Side-chain swaps in a minibinder against a BlaI/MecI/CopY family regulator

The target is a BlaI/MecI/CopY family transcriptional regulator from Runella: MRELTKAEQEIMQILWDLEKGVVWDVIEHLPEPKPAYNTVSTFIRILEQKGFIDHRAISGKTYEYFPIVSKEDYRAYEANKLVDNYFEGSLKELVSFFVQDKNISLQDADEIIKMLKR

The starting minibinder: SPPSPEAQRRMRLLLSLIERFAGSAEGYLDQARASGDPDERRELLRKARAADAGAVLLIILLRGEAGDDANLSPAQRAAIRRVEAVHDELAGE

In silico complex, binder last:
């Protein structure tokens, strides 16, 4: 999954809340002063290129956009990046950290590792 | 579809661990806010952020076992909100 910039997340959050919309729907929900239509449309196309949204034609040449990546999946991606930052992408190192701090038993750690490999 | 009995057992383990990690993150954050030593504060915040990251990972596993948020119990949803709250507090540090 690809990372979103702050501007991209703002638009993506609006689309998660709306569930679907045209470019004008997104603009309506942005704070004042509103960005230009073409600016918002460009970010929407970037979100589509990154695989977060798709479109459908609803009338003539009007496209409606909708999320294809859930907010929950994106938060999972962000969490995995935090693990990478603290534990160099190693699930073993994550579990070792929490066992050393007495947060979990070795048996609980083994269960977590098994869940992650599923 | 509702989770299998084995998934339900794993969800109970995950809830217990989420609550412990949330408590650790909250505790380290409280200690960091009370510390007057910049080096101690920095280390306590690092521990708080690690515990928070662990809790968020466990929430991902919990949702995976549930299959749908509708299958989460009230206690599980409350634990998620608790982690979200401490996560937001840490973002402000």
């Amino acid at each position: 999954m690809r990372e979103l910039t702050k501007a991209e997340q703002e638009i993506m959050q609006i689309l998660w809340d709306l569930e679907k919309g045209v470019v004008w729907d997104v603009i309506e929900h942005l704070p004042e002063p509103k960005p230009a239509y073409n600016t918002v449309s460009t970010f929407i196309r970037i979100l589509e290129q990154k695989g977060f949204i798709d479109h459908r034609a609803i009338s003539g040449k009007t496209y409606e956009y909708f999320p294809i990546v859930s907010k929950e999946d994106y938060r999972a991606y962000e969490a995995n990046k935090l693990v990478d930052n603290y534990f160099e992408g190693s699930l073993k190192e994550l579990v070792s950290f929490f066992v050393q701090d007495k947060n979990i038993s070795l048996q609980d750690a083994d269960e977590i590792i098994k869940m992650l490999k599923r | 579809s509702p989770p299998s009995p084995e998934a339900q057992r794993r969800m109970r383990l995950l809830l217990s661990l989420i609550e412990r990690f949330a408590g650790s993150a909250e505790g380290y954050l409280d200690q960091a806010r009370a510390s007057g030593d910049p080096d101690e504060r920095r280390e306590l915040l690092r521990k708080a952020r690690a515990a928070d990251a662990g809790a968020v990972l466990l929430i991902i596993l919990l949702r995976g076992e549930a299959g749908d948020d509708a299958n989460l119990s009230p206690a599980q949803r409350a634990a998620i909100r608790r982690v979200e709250a401490v996560h937001d507090e840490l973002a402000g540090e």

Every structure and binding outcome here comes from computation, and none from experiment.

1. The first variant swaps I to V at position 60, in the binder's second helix, where I60 only grazes target A79. Applied to the starting design, the swap is predicted to disfavor binding, so the start remains the incumbent. The variant cannot be placed reliably on the target, which leaves no contacts to explain the loss.

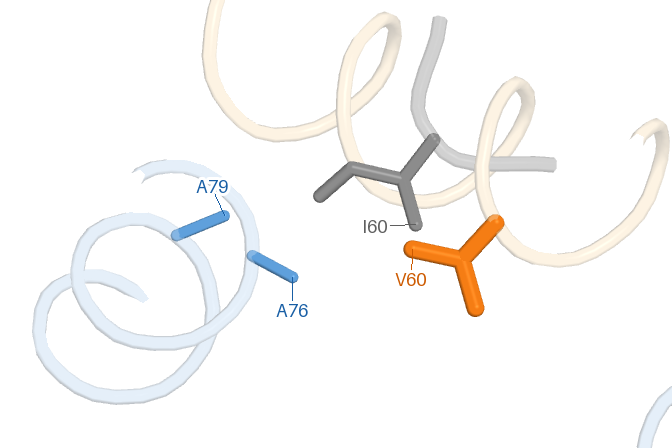
I to V at position 60, with the old side chain in gray, the new one in orange and target A76 and A79 in blue. Each close-up shows one of several predicted models, with close polar atoms joined by dashes; some don't hold up in repeat predictions, and the text doesn't count them.

2. Next is A to K at position 50, also in helix 2, where the alanine rests against target F97. Taken on its own, the swap appears to favor binding in the model, and the variant becomes the incumbent. K50 keeps F97, reaches target F87 and forms a salt bridge with target E93. Lysine has a long hydrocarbon stem beneath its charge, and covering both rings with it may account for much of the gain.

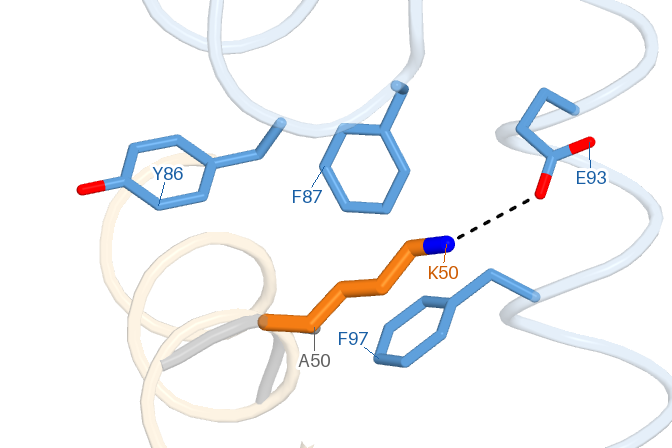
A to K at position 50 near target Y86, F87, E93 and F97, with the old binder overlaid on the new pose.

3. This variant combines K to V at position 50 with L to M at position 57. K50 contacts target F87, F97 and E93, while L57, two turns along the helix, nestles among target A79, L82, L94 and L116. The double substitution sharply reduces predicted affinity and is dropped. No dependable pose emerges, and the blame cannot be divided between the swaps.

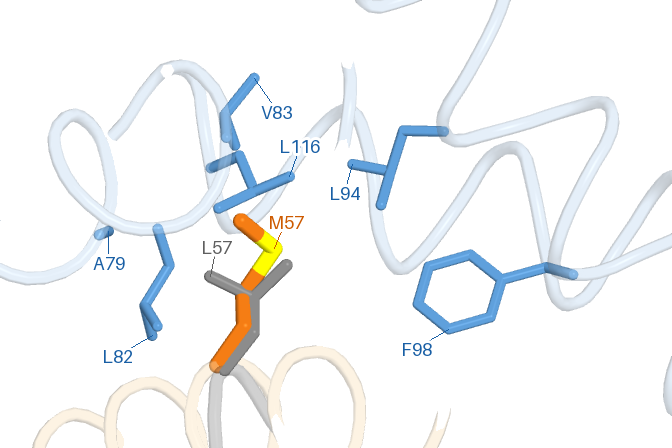
L to M at position 57, overlaid on the earlier design's pose among target A79, L82, V83, L94, F98 and L116.

4. In helix 1, R to P at position 10 replaces an arginine lying against target E111 and M115. The swap leaves predicted affinity about as it is, and the incumbent stays. P10 touches the same residues, and binder L57 picks up target F98. Proline usually strains a helix, but any such cost fails to show here.

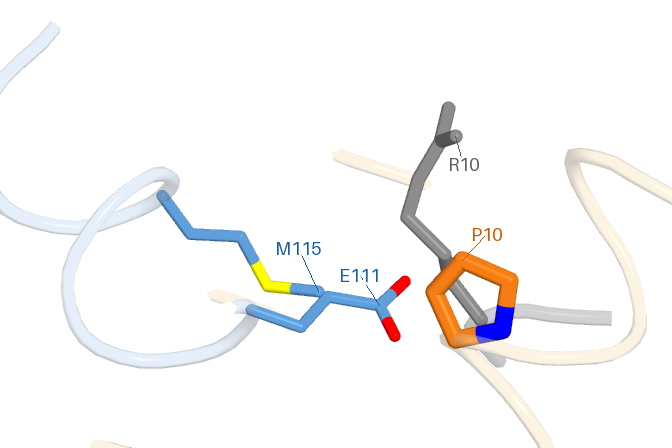
R to P at position 10, beside target E111 and M115.

5. V to Y at position 56 enlarges a helix 2 residue that leans on target L82. The prediction is a probable wash, so V56 stays. The tyrosine only brushes L82, suggesting that its ring adds little useful buried surface.

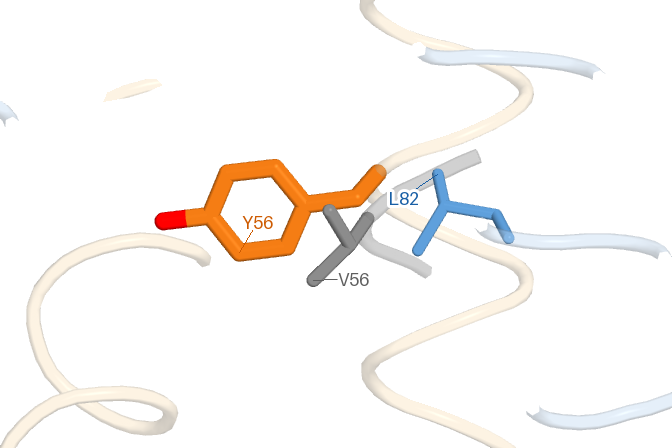
V to Y at position 56, beside target L82.

6. R to Q at position 10 comes with L to F at position 57. R10 touches target E111 and M115, and L57 touches target A79, L82, L94 and L116. Applied to the incumbent, the pair disfavors modelled binding and is set aside. Q10 keeps M115 and hydrogen bonds to target R118. F57 trades L82 for target V83 and F98, while binder L61 loses M115. The rigid ring may disturb neighboring packing, although neither swap is isolated.

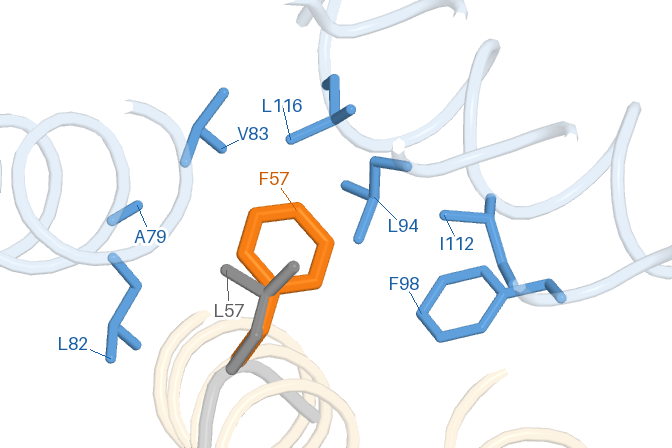
L to F at position 57, among target A79, L82, V83, L94, F98 and L116.

7. A to D at position 51 alters a helix 2 residue that scarcely reaches target F97. Taken alone, the swap appears to favor computed binding, and D51 joins K50 in the incumbent. The aspartate forms a salt bridge with target K102, a plausible source of the gain. Elsewhere, binder R9 pairs with target E111 and binder L57 gains target V83, while binder L58 loses target F98.

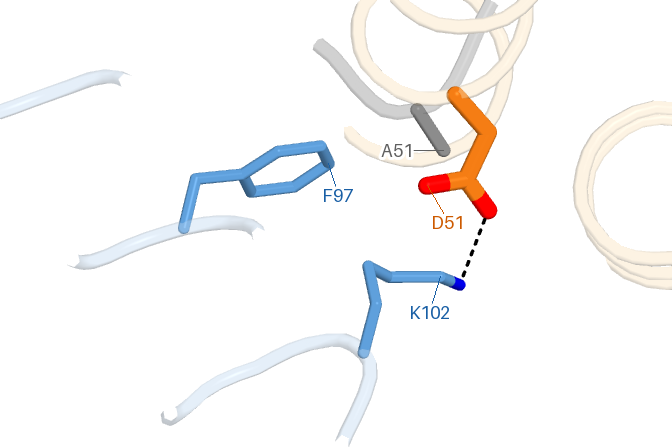
A to D at position 51, near target F97 and K102.

8. L to M at position 57 now comes by itself, with the leucine contacting target A79, L82, V83, L94 and L116. The substitution reduces predicted affinity, and L57 stays. Methionine holds L94 and L116 and adds target F98, but gives up A79, L82 and V83. Both side chains are hydrophobic, so shape probably decides: branched leucine seems to fill this pocket more evenly.

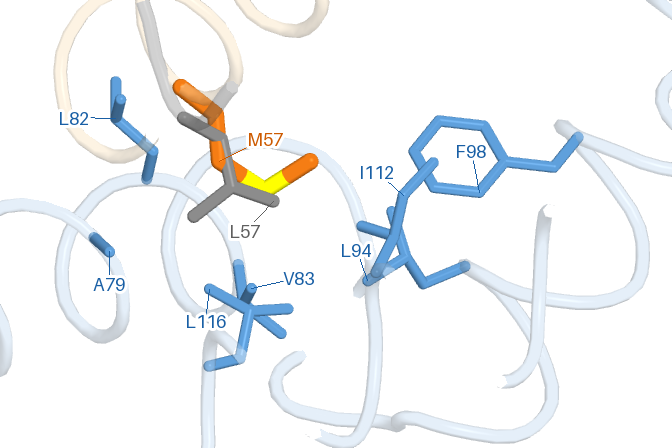
L to M at position 57, among target A79, L82, V83, L94, F98 and L116.

9. This variant makes two helix 2 swaps, D to S at position 52 and V to R at position 56. D52 has no lasting contact with the target, and V56 touches target L82. Together they improve predicted affinity, and both pass into the incumbent. S52 also lacks a steady partner and R56 still lies on L82, so the contacts do not explain the gain. The more positive net charge might matter, but neither swap can be credited separately.

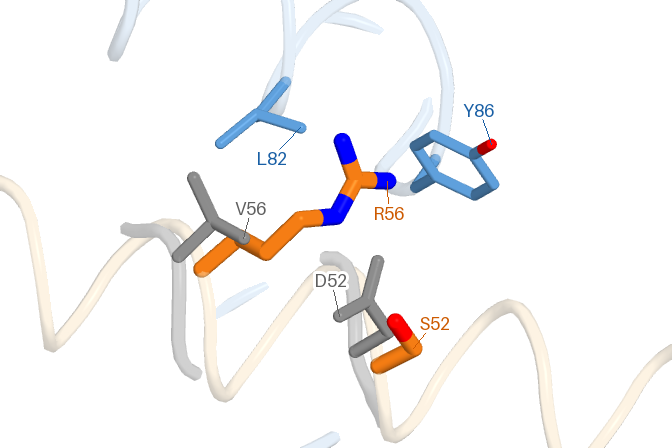
V to R at position 56 and D to S at position 52, with target L82 and Y86.

10. I to V at position 60 returns in a background where I60 rests on target R75, E78 and A79. The computed result is a probable wash, and I60 is retained. Valine, one carbon smaller, keeps R75 and E78 and loses A79. The same swap fared worse in the starting design, a reminder that an outcome can depend on the rest of the binder.

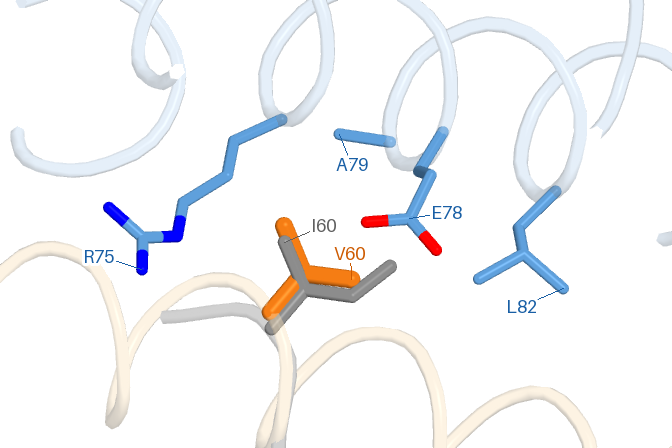
I to V at position 60, near target R75, E78, A79 and L82.

11. K to M at position 50 replaces a lysine that now lies on target F87 and F97 without its earlier salt bridge. Applied to the incumbent, the swap is predicted to be binding-neutral and is not kept. M50 covers both rings and adds target Y86. Since an uncharged chain of similar length does as well, reach probably matters more here than charge.

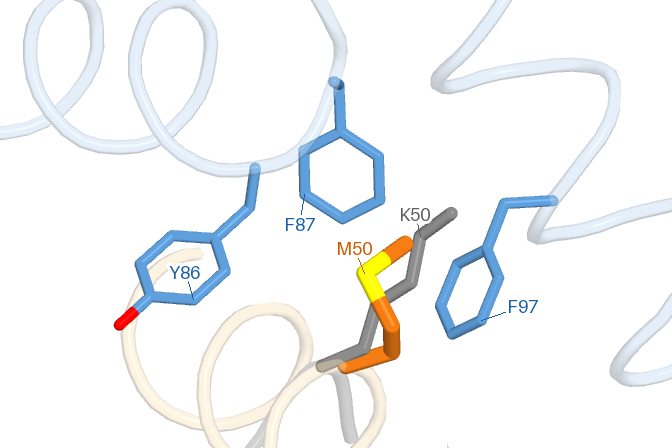
K to M at position 50, with target Y86, F87 and F97.

12. G to E at position 67 falls in the loop after helix 2, where the glycine backbone hydrogen bonds to target K71. Taken on its own, the swap appears binding-neutral in the model, so G67 remains. E67 makes the same bond, which presumably survives because it needs no particular side chain.

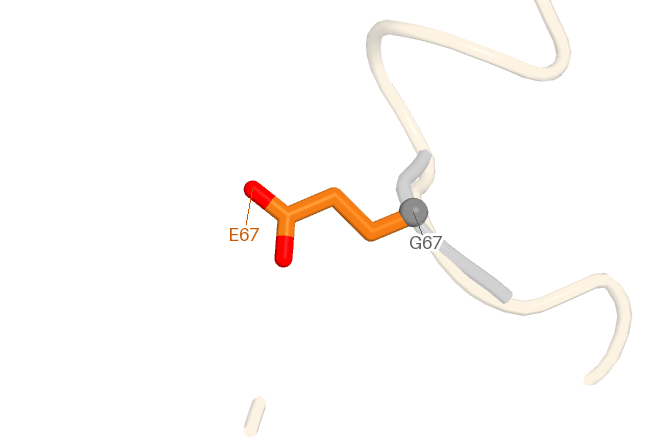
G to E at position 67, with no target residue near enough to draw.

13. A to K at position 53 lengthens a helix 2 residue that sits against target Y86. The substitution greatly reduces predicted affinity and is discarded. K53 still touches Y86, but distant contacts change: binder E65 leaves target M115, binder G67 loses its bond to target K71, and binder R63 meets target R75. A likely reading is that lysine does not fit where alanine did, and the helix shifts to make room.

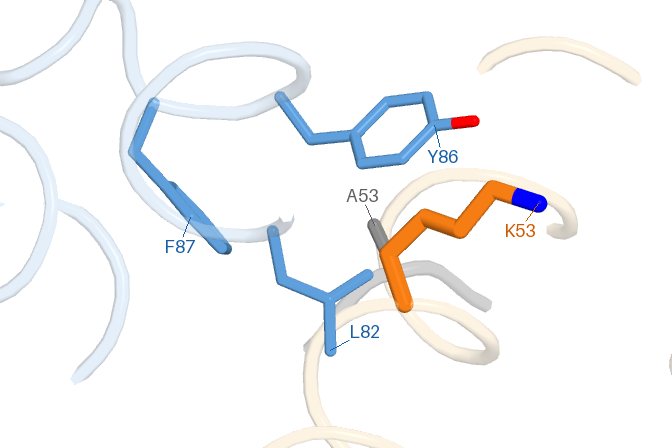
A to K at position 53, near target L82, Y86 and F87.

14. I to E at position 60 puts an acid where isoleucine contacts target R75, E78 and A79. The swap weakens predicted affinity, and the incumbent stands. E60 touches only E78. Losing hydrophobic packing while bringing two negative charges together probably explains the cost.

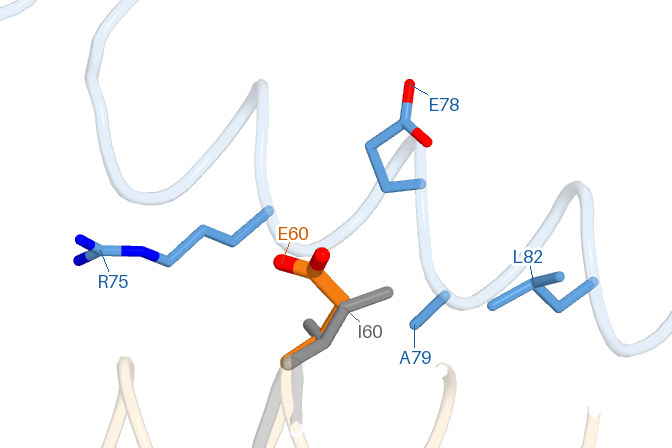
I to E at position 60, near target R75, E78, A79 and L82.

15. K to M at position 50 is paired with G to L at position 54, one turn along helix 2. K50 lies on target F87 and F97, and G54 just skims F87. The prediction is a probable impairment, and neither is kept. M50 again adds target Y86, and L54 contacts target F87, F97 and F98. However, binder F21 loses F97 and binder S24 loses its hydrogen bond to target K102. Because M50 alone is neutral, the leucine is the likely cause, perhaps by crowding helix 1 away from the target.

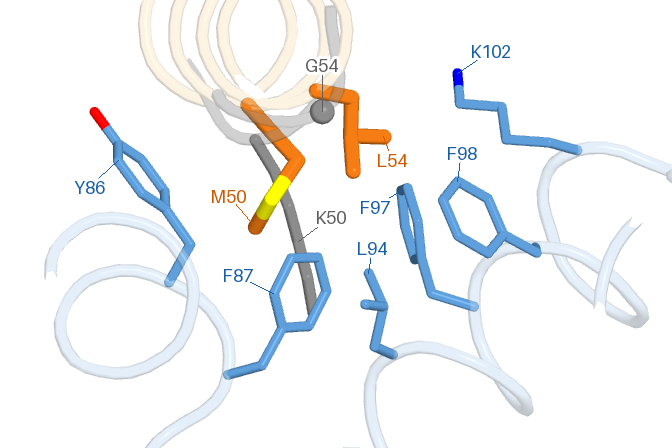
K to M at position 50 and G to L at position 54, with target Y86, F87, F97, F98 and K102.

16. S to E at position 24 changes the helix 1 serine that hydrogen bonds to target K102. Applied to the incumbent, the swap is binding-neutral by prediction, so S24 stays. E24 forms a salt bridge with K102, while binder G67 loses its bond to target K71. With binder D51 already paired to K102, another acid may have little to add.

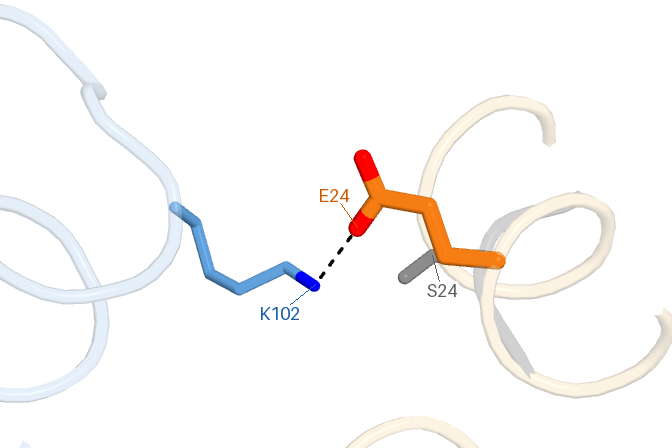
S to E at position 24, beside target K102.

17. A to V at position 22 accompanies K to A at position 50. A22, in helix 1, has no consistent target contact, while K50 covers target F87 and F97. Taken together, the swaps appear to disfavor modelled binding and are dropped. V22 finds no steady partner, and A50 keeps only F97. Binder L13 gains target E111, and binder E65 slips off target M115. Losing F87 is the likelier cause, given the earlier gain from lysine, although a cost from V22 cannot be excluded.

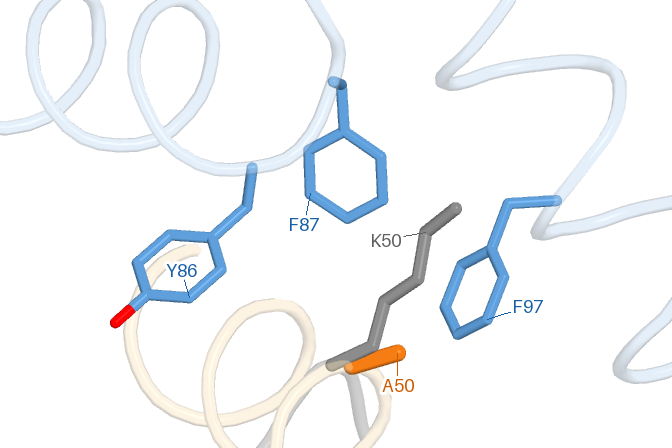
K to A at position 50, with target Y86, F87 and F97.

18. R to E at position 10 reverses the charge of a residue that touches target M115 and sits near the positive target R118. The substitution is neutral with respect to predicted affinity, and R10 stays. E10 keeps M115 and forms a salt bridge with R118, while binder L13 gains target E111 and binder E65 loses M115. The better charge match may count for little because surface salt bridges compete with water.

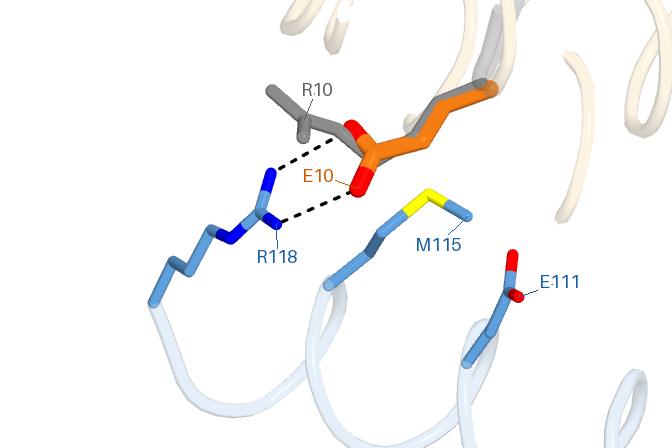
R to E at position 10, near target E111, M115 and R118.

The best design overall is variant 9, which carries A to K at position 50, A to D at position 51, D to S at position 52 and V to R at position 56. It is predicted to bind far better than the start, with a confidently modelled interface.

Its sequence: SPPSPEAQRRMRLLLSLIERFAGSAEGYLDQARASGDPDERRELLRKARKDSAGARLLIILLRGEAGDDANLSPAQRAAIRRVEAVHDELAGE

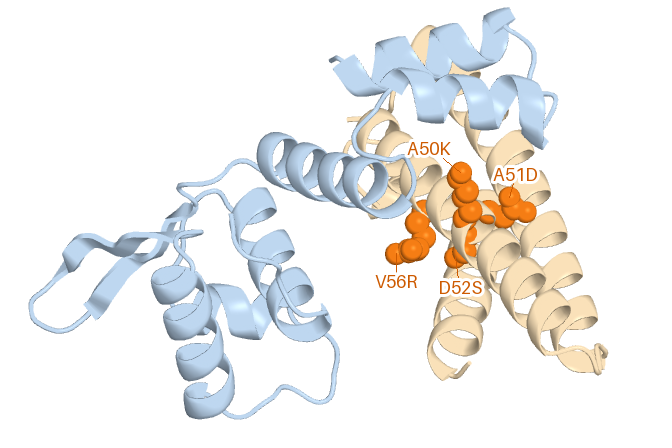
The whole final complex, with the target in pale blue, the binder in pale orange and side chains that differ from the start as orange spheres.

Against this target, the predictions favor two helices presenting a closely fitted hydrophobic face. On helix 2, binder L57 fills the pocket of target A79, L82, V83, L94 and L116, and every variant replacing it fares worse. Binder I60 covers target R75, E78 and A79, while binder L58 and L61 meet target I112, M115 and L116. On helix 1, binder L14, L17 and F21 extend the face from target M115 to F97 and F98. Those three, like L58 and L61, are never swapped, so their role is inferred from contacts alone.

Around that face, the predictions favor a long side chain at position 50, lysine or methionine, to reach target F87 and F97, and an aspartate at 51 to pair with target K102. S52 and R56 are favored as a pair. Binder R9 and E65 add salt bridges to target E111 and R118, and binder R20 bonds to the backbone of target K102 and N103. Positions 10, 24 and 67 tolerate the single swaps tried, and new salt bridges from 10 or 24 bring no predicted gain.

The predictions argue against lysine at 53 and probably leucine at 54, where small residues seem to let the helices sit close to the target. They also discourage methionine and probably phenylalanine at 57, an acid at 60, and shortening position 50 to alanine. Valine at 60 is neutral at best.